# Side-chain recognition between a minibinder and a Bacteroidota protein

The target is a metallo-beta-lactamase domain-containing protein from Bacteroidota.

Target sequence: MKIQKIISGIALFTLCLLANTAAYAQFPMPDHVPIWDANKVTLKLHKISENVYAVSPSTTETETTKGIAQATSAGFIVGDKGVLLIETMLSKGLYDQLYKLIRSVTPKPIIYAINTSDHGDHCFGNYLLPKETIVIQNEFCKDNLAKNYDNIKQFMIMLFGKGRGIEESVYRPADITIAINQTMKIDMGKGNIVEVINVGTAQSPADLFVYLKSASGNVLWAGNPFIAESPTIPWLFDGYFLEPVQNLNKIYNMISDKDIVVPGHGRITNKAGIKYTIDYVTALQTNVENAVKKASL

Starting minibinder sequence: MLPMLVFRLGKELSDGPDYDIKEVREILKKIRKERFNDRVELVMNLVNGAHYFAHLAGVPAEELQNSKQPSAEAILELIEEVESSED

A model of the two together, with the target as the first chain:
Amino acid sequence: MKIQKIISGIALFTLCLLANTAAYAQFPMPDHVPIWDANKVTLKLHKISENVYAVSPSTTETETTKGIAQATSAGFIVGDKGVLLIETMLSKGLYDQLYKLIRSVTPKPIIYAINTSDHGDHCFGNYLLPKETIVIQNEFCKDNLAKNYDNIKQFMIMLFGKGRGIEESVYRPADITIAINQTMKIDMGKGNIVEVINVGTAQSPADLFVYLKSASGNVLWAGNPFIAESPTIPWLFDGYFLEPVQNLNKIYNMISDKDIVVPGHGRITNKAGIKYTIDYVTALQTNVENAVKKASL
Amino acid sequence: MLPMLVFRLGKELSDGPDYDIKEVREILKKIRKERFNDRVELVMNLVNGAHYFAHLAGVPAEELQNSKQPSAEAILELIEEVESSED
Repeated sequence: MKIQKIISGIALFTLCLLANTAAYAQFPMPDHVPIWDANKVTLKLHKISENVYAVSPSTTETETTKGIAQATSAGFIVGDKGVLLIETMLSKGLYDQLYKLIRSVTPKPIIYAINTSDHGDHCFGNYLLPKETIVIQNEFCKDNLAKNYDNIKQFMIMLFGKGRGIEESVYRPADITIAINQTMKIDMGKGNIVEVINVGTAQSPADLFVYLKSASGNVLWAGNPFIAESPTIPWLFDGYFLEPVQNLNKIYNMISDKDIVVPGHGRITNKAGIKYTIDYVTALQTNVENAVKKASL
Repeated sequence: MLPMLVFRLGKELSDGPDYDIKEVREILKKIRKERFNDRVELVMNLVNGAHYFAHLAGVPAEELQNSKQPSAEAILELIEEVESSED
């Protein structure tokens, strides 16, 4: 009975994988079919309000509702002295598109660049930033990138494929780090205050939330902890499950229902999307706790 | 690094009942060394890893959210079998 249940569970999982052989041939490092193909992504500019922009793949609105994973979303805020950029993308090609979109609205220099994650699709364009740009990261993010950049790059190539402009990325250390439970405030002018928030571990210890406070409406760049809405699921592969619910609730309770949320991947939304991830992890934890308790009887 | 270890475990387990129990045990030891002092969190990681592959294979998010395929019980039984078979 016990062995048959284990075999049935594993066999069903394996049969699902085998029934979709083309999908699984894509996953363990095929040279040609990634989760999403950086060479085929076209970034689009979305004006949220005066001086406040999100950037996302052109397919995001049509494909997210079909459960199709989307490339990284970014954003930027045009301030009195220059641009605050959120994310630098996976590849040179995507960074160049992002830079072109910034230049389509302002000639001002990029003063700040913030990475919300140590995942390479958020930060591998950092080396392309102007030399004078101030790079801001979570303290853990900087430390992890310093130690593991080549391993992270190999992992990104495994996920997204060779020849996509990932190989050229080189480590560029952050100039400012945000320690756990700290917030940095940046005055962009015109009543626009950016809060760079480290609430602790969400998807990983390396996460940052970027919260624009504005009379024209608040905007949260939530990064990878909010990378899902039905029919997609959260990307929780970093291995942190006990801290995220508490720390995501800190963000959930900090923002209002009318605040705009820009996820790391997917459609612009509101705080209900943060609750989707909280509920997903909570259900998983409840089910595992019940199974562990039952096994101890 | 942790995501690569979870991928290695998923790949090894995808061979079905012919998986190398010694290799699985070594991967689990490395995963625990990297992060996991807590049995609940270890099982959550393995269930989530299996759910990710199931999602790529077309299993709906609602069914995964309810932990029905693969179940937490099935993954826990696998861990207990691997741990009880020590050399």

All structures and outcomes described here are computed predictions, and none has been measured in an experiment.

## The rim of the interface

The first variant changes binder Ala74 to Glu, and it is predicted to bind about as strongly as the reference, meaning the best design so far, here the starting sequence. Ala74, in the binder's fourth helix, has no stable partner, whereas the glutamate rests against target Ile6. The binder also shifts, and its Glu41 loses hydrogen bonds to the backbone of target Phe241 and Leu242. Gains and losses may cancel, and the edit is not kept.

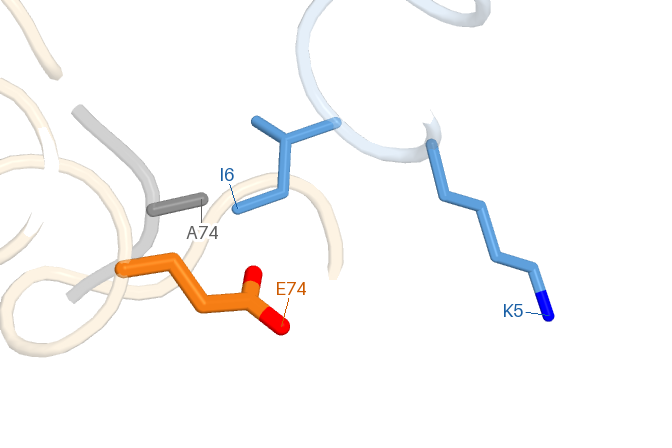
Binder Ala74 to Glu, with the old side chain in gray, the new one in orange, and target Lys5 and Ile6 in blue. Here and below, any dashes link polar atoms that lie close in one sampled model; the text follows the consensus of the predictions, so the two can differ.

Computed against the reference, binder Gly16 to Gln is essentially flat for binding. This loop glycine only grazes target Thr14, and glutamine finds no lasting contact. As the binder resettles, its Met4 reaches target Met158 and its His55 reaches target Gly67, while its Glu41 loses the hydrogen bond to target Leu242. The exchange brings no evident benefit, and Gly16 stays.

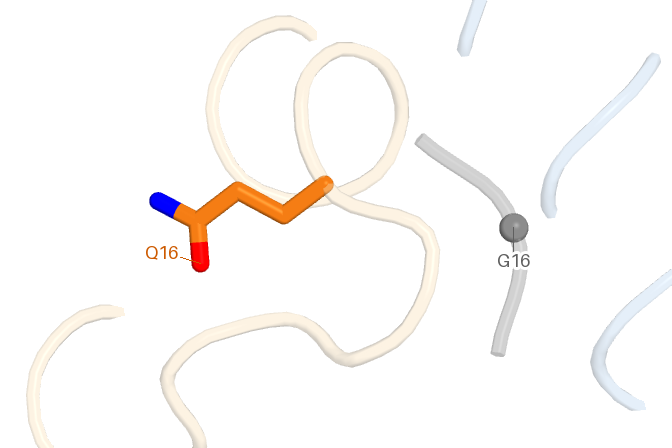
Binder Gly16 to Gln, with the old binder laid onto the new pose and no target residue near enough to draw.

Binder Leu13 to Ile, set against the reference, is about equivalent in predicted affinity. Leu13, in the first helix, brushes target Ile10, and its isomer makes no consistent contact. There seems to be little here to lose, and leucine remains.

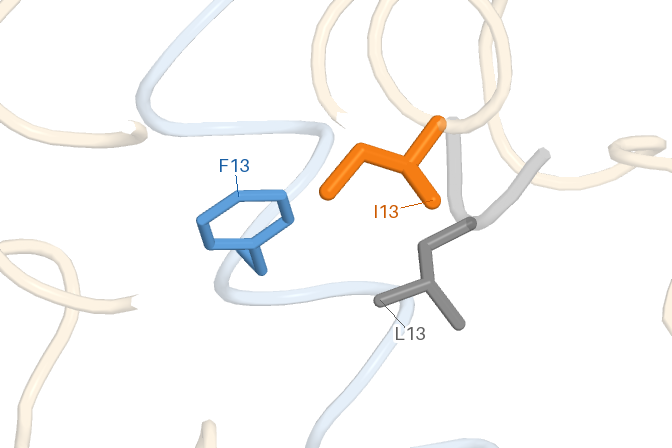
Binder Leu13 to Ile, shown with target Phe13.

## The target's terminal segments and the Leu242 loop

With binder Ala72 changed to Lys, the variant is predicted to bind more weakly than the reference. Ala72, in the fourth helix, sits against Val288 in the target's C-terminal helix. The lysine variant cannot be placed reliably, so its contacts are unknown. A long, charged side chain plausibly fits poorly where a methyl group meets a nonpolar surface. The edit is dropped.

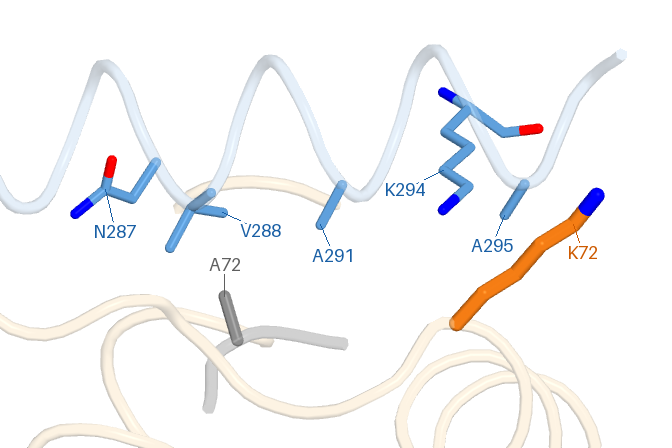
Binder Ala72 to Lys, laid onto the reference pose beside target Asn287, Val288, Ala291 and Lys294.

For binder Asp38 to Asn, the computed effect on binding is neutral. Asp38, in the loop before the third helix, leans on target Leu242. Asparagine, similar in size but uncharged, only skims that leucine, and in the shifted complex binder Asn48 loses its hydrogen bond to the backbone of target Leu236. The charge appears dispensable, but removing it earns nothing, so Asp38 is retained.

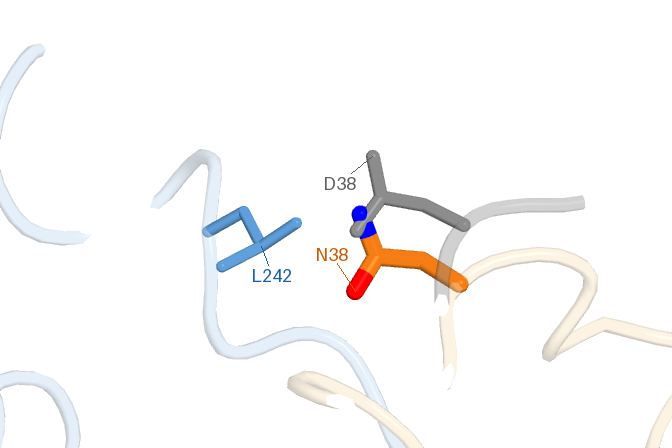
Binder Asp38 to Asn, shown with target Leu242.

Binder Phe53 to Ile comes out roughly level with the reference in modelled affinity. From the third helix, Phe53 contacts target Phe13 and Tyr24. Isoleucine keeps Phe13 and trades Tyr24 for Leu12, while elsewhere the hydrogen bond from binder Asn48 to target Leu236 again disappears. An aliphatic group can apparently stand in for the ring, but the reference is unchanged.

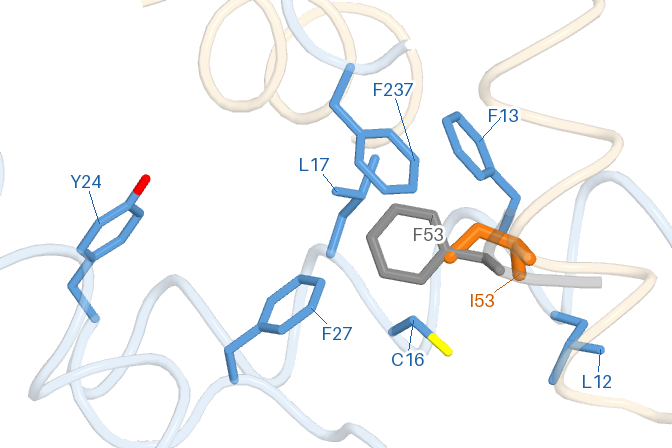
Binder Phe53 to Ile, among target residues including Leu12, Phe13, Tyr24 and Phe237.

The next variant takes binder Glu80 to Lys and is expected to bind about as well as the reference. Either side chain, late in the fourth helix, makes only glancing contact with target Ala295, which may explain why reversing the charge matters so little. The binder moves and its Met1 and Leu2 lose some packing, without apparent net cost. Glu80 stays.

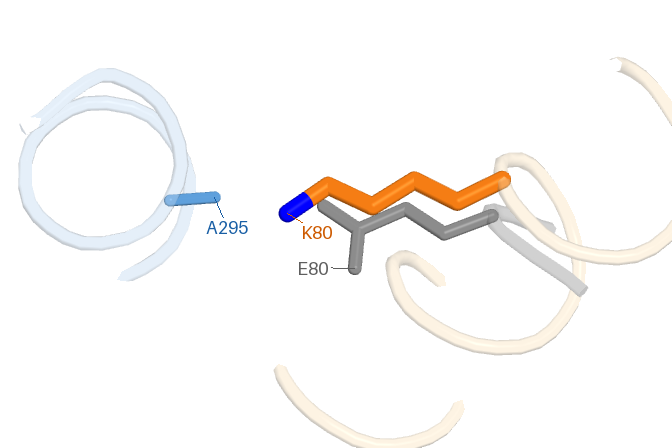
Binder Glu80 to Lys near target Ala295, with the old binder laid onto the new pose.

Binder Ala72 to Ile, computed against the reference, leaves binding about the same. Where alanine meets only target Val288, isoleucine also reaches Asn287 and Ala291. The binder adjusts, however, and its neighboring Glu73 loses contact with target Ala291. The site evidently accepts a larger nonpolar group without rewarding it, which suggests that added bulk alone does not explain the lysine result. Alanine is kept.

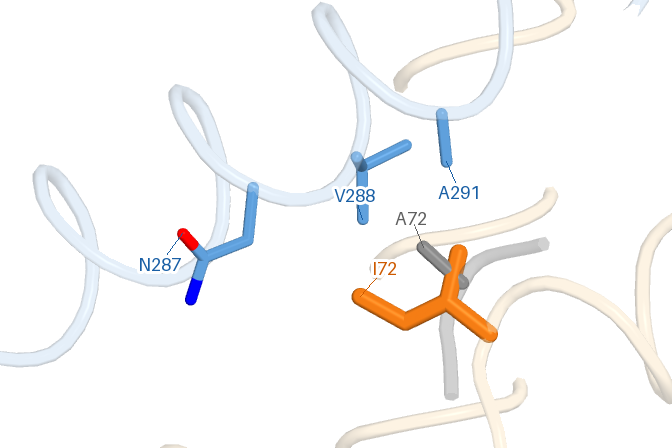
Binder Ala72 to Ile, shown with target Asn287, Val288 and Ala291.

Binder Phe53 to Met and the reference are comparable in predicted strength. Methionine preserves the contact with target Phe13 but not that with Tyr24. With a shift of the binder, its Tyr52 gains target Ile233 and its Glu41 loses the hydrogen bond to target Leu242. Position 53 thus seems to tolerate aromatic, branched and flexible hydrophobic groups alike, and Phe53 remains.

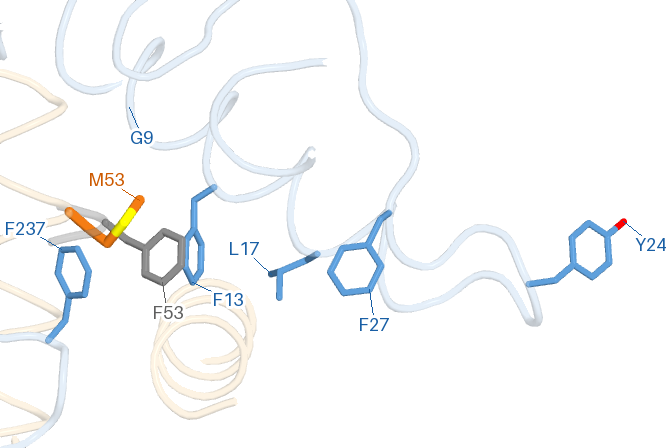
Binder Phe53 to Met, among target residues including Phe13, Leu17, Tyr24 and Phe237.

Changing binder Asn66 to His gives a variant predicted to bind about as strongly as the reference. Asn66, in the fourth helix, lies just within reach of target Asn287, and histidine has no persistent partner. The binder shifts, and its Glu41 and Asn48 lose their hydrogen bonds to target Leu242 and Leu236, respectively. The contacts do not explain why these losses cost so little. The edit is set aside.

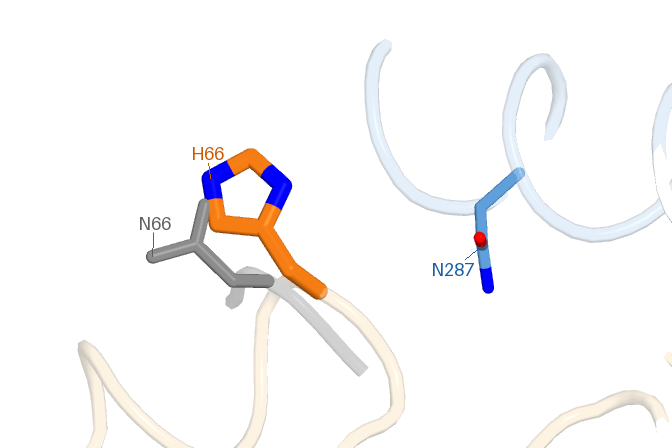
Binder Asn66 to His, shown with target Asn287.

The computed outcome of binder Ala72 to Gln is negative for binding relative to the reference. Alanine's defined contact with target Val288 gives way to an uncertain binding arrangement. Because glutamine is neutral, charge cannot be the only difficulty here. Its amide, like the amine of lysine, may have to shed water against a surface that offers no hydrogen bond in return. Ala72 stays.

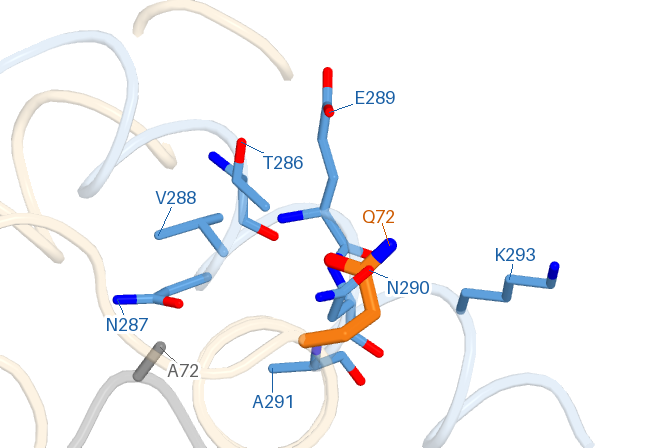
Binder Ala72 to Gln, laid onto the reference pose beside target Asn287, Val288, Asn290 and Ala291.

Binder Ala72 to Glu, compared with the reference, is far weaker in predicted binding. Again no trustworthy structure shows what replaces the contact with target Val288. A carboxylate is especially costly to bury, and repulsion from target Glu289 might add to the penalty, although target lysines also lie nearby. Taken with the lysine, glutamine and isoleucine variants, the result suggests that position 72 needs a nonpolar side chain. The edit is discarded.

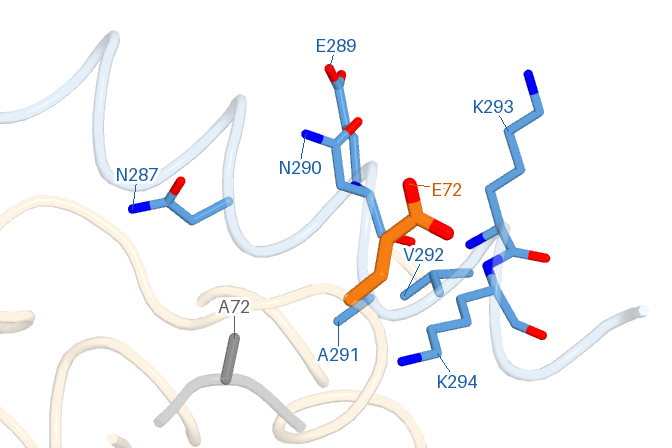
Binder Ala72 to Glu, laid onto the reference pose beside target Asn287, Glu289, Ala291, Lys293 and Lys294.

## The face formed by the third and fourth helices

A variant with binder Leu56 changed to Tyr is modelled to bind about as tightly as the reference. Leu56, in the third helix, lies against target Phe27, whereas tyrosine meets target Met29 and Val33. Binder Lys11 takes over the contact with Phe27, and binder Asn48 loses its hydrogen bond to target Leu236. One hydrophobic patch seems to substitute for another, and Leu56 is retained.

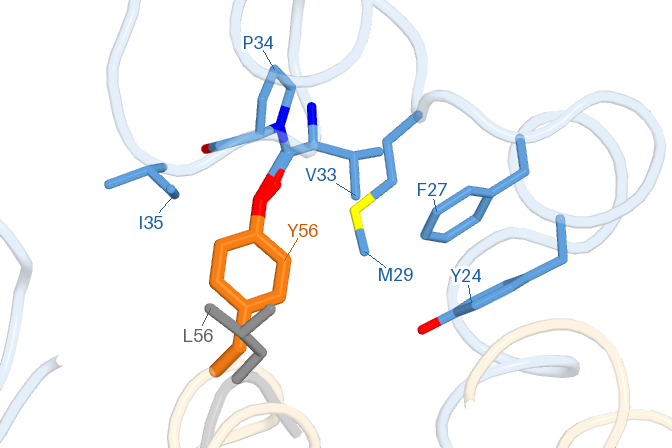
Binder Leu56 to Tyr, among target residues including Phe27, Met29 and Val33.

Computed against the reference, binder His55 to Gln is positive for binding. The histidine, in the third helix, only grazes target Pro231 and Thr232. Glutamine settles against Thr232 and hydrogen-bonds to the backbone of target Gly67 and Pro231, while its own backbone bonds to that of target Ala69. A flexible amide probably reaches the exposed peptide groups of these loops more easily than a rigid ring does.

The binder also repositions. Its Phe7 and Lys11 gain target Met29 and its Pro17 gains target Tyr24, while its Glu41 gives up the hydrogen bonds to target Phe241 and Leu242. The benefit may therefore come partly from the new overall fit. Gln55 is carried forward, and this variant becomes the reference.

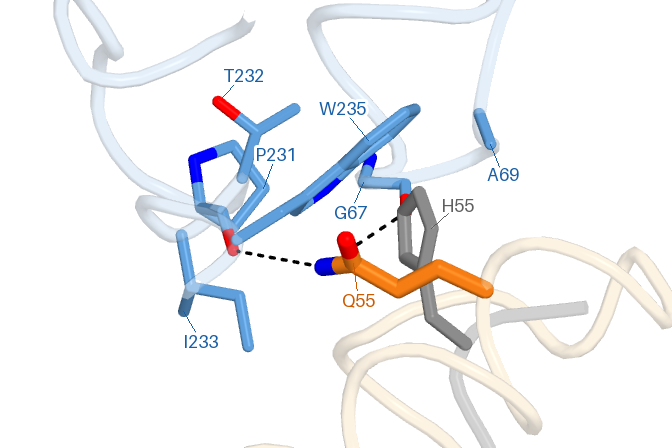
Binder His55 to Gln near target Gly67, Ala69, Pro231 and Thr232, with the old binder laid onto the new pose.

Binder Lys68 to Gln, set against this new reference, is stronger in predicted binding. Lys68, in the fourth helix, contacts target Gln26. The glutamine instead lies along the target's C-terminal helix, touching Leu284 and Asn287 and forming a hydrogen bond with the latter. A shorter, neutral side chain plausibly suits this mixed surface, offering methylene groups to the leucine and an amide to the asparagine. The accompanying shift separates binder Pro17 and Tyr19 from target Tyr24, and binder Met1 from target Ile152. Gln68 joins Gln55 in the reference.

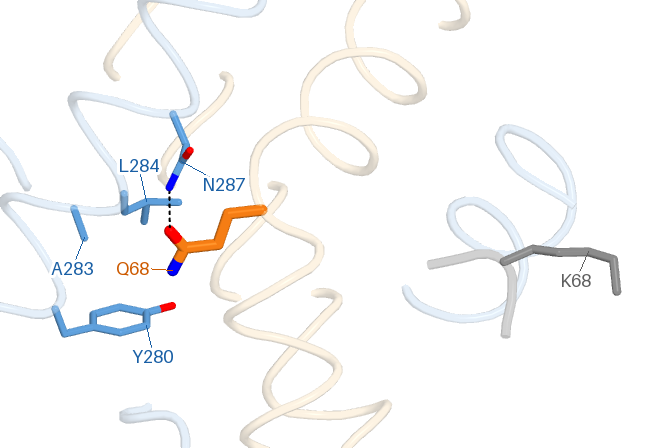
Binder Lys68 to Gln near target Tyr280, Ala283, Leu284 and Asn287, with the old binder laid onto the new pose.

With binder Asn45 changed to Leu, the variant is predicted to bind more strongly than the reference carrying Gln55 and Gln68. Asn45, in the third helix, rests on target Phe241. Leucine keeps that contact and adds target Phe237 as the binder shifts. These aromatic rings offer an amide no conventional hydrogen-bond partner, so a hydrocarbon of similar size probably covers them at a lower cost in lost hydration. Leu45 is kept.

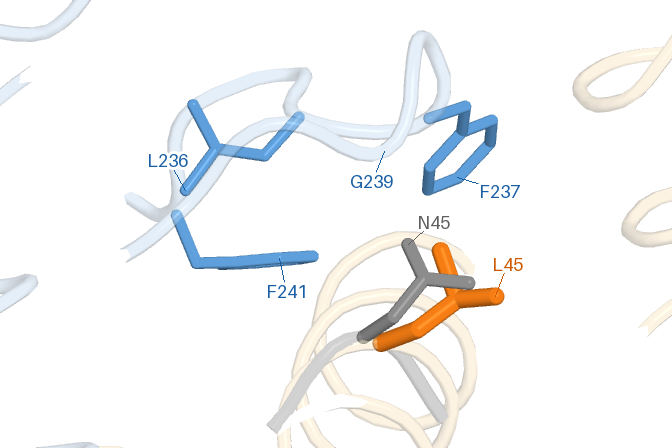
Binder Asn45 to Leu, shown with target Leu236, Phe237, Gly239 and Phe241.

## The interface as a whole

The best design overall combines His55 to Gln, Lys68 to Gln and Asn45 to Leu. It is predicted to bind far more strongly than the starting design, and its interface is modelled with confidence.

Final minibinder sequence: MLPMLVFRLGKELSDGPDYDIKEVREILKKIRKERFNDRVELVMLLVNGAHYFAQLAGVPAEELQNSQQPSAEAILELIEEVESSED

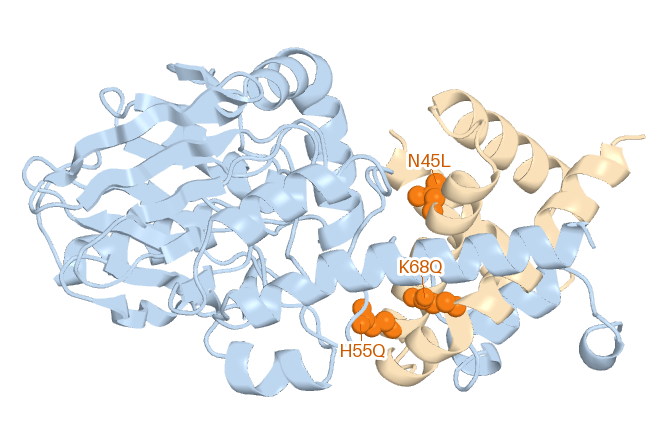
The whole final complex, with the target in pale blue, the binder in pale orange, and the edited side chains Leu45, Gln55 and Gln68 as orange spheres.

The predictions favor a binder that covers the hydrophobic side chains of the target loop from Pro231 to Leu242. Binder Leu45 meets target Phe237 and Phe241, and binder Tyr52 meets Ile233, Trp235 and Phe237. Binder Pro3 and Phe7 bridge this loop and target Phe155. Of these positions only 45 is tested by an edit, so the roles of the others rest on the modelled structure.

The backbone of the same loop appears to suit neutral amides. In the final complex, binder Gln55 bonds to the backbone of target Ile233 rather than to its earlier partners, so an amide in this region may matter more than any particular bond. Binder Asn48 bonds to the backbone of target Pro234 and Leu236, and binder Gln65 to that of Pro231. Farther along, the charged binder Arg35 engages the backbone of target Asp238 and Gly239.

Along the target's C-terminal helix, the predictions favor nonpolar packing around Leu284, Val288 and Val292, supplied by binder Val40, Val43, Met44, Val47, Ala72 and Leu76. Polar groups fit where they have partners, as binder Gln68 does in target Asn287 and binder Glu73 does in its salt bridge with target Lys294. The edits tried at binder positions 13, 16, 38, 53, 56, 66, 74 and 80 make little predicted difference. The favored pattern is leucine at 45, glutamine at 55 and 68, and alanine or isoleucine at 72, where long polar or charged side chains, glutamate above all, are best avoided.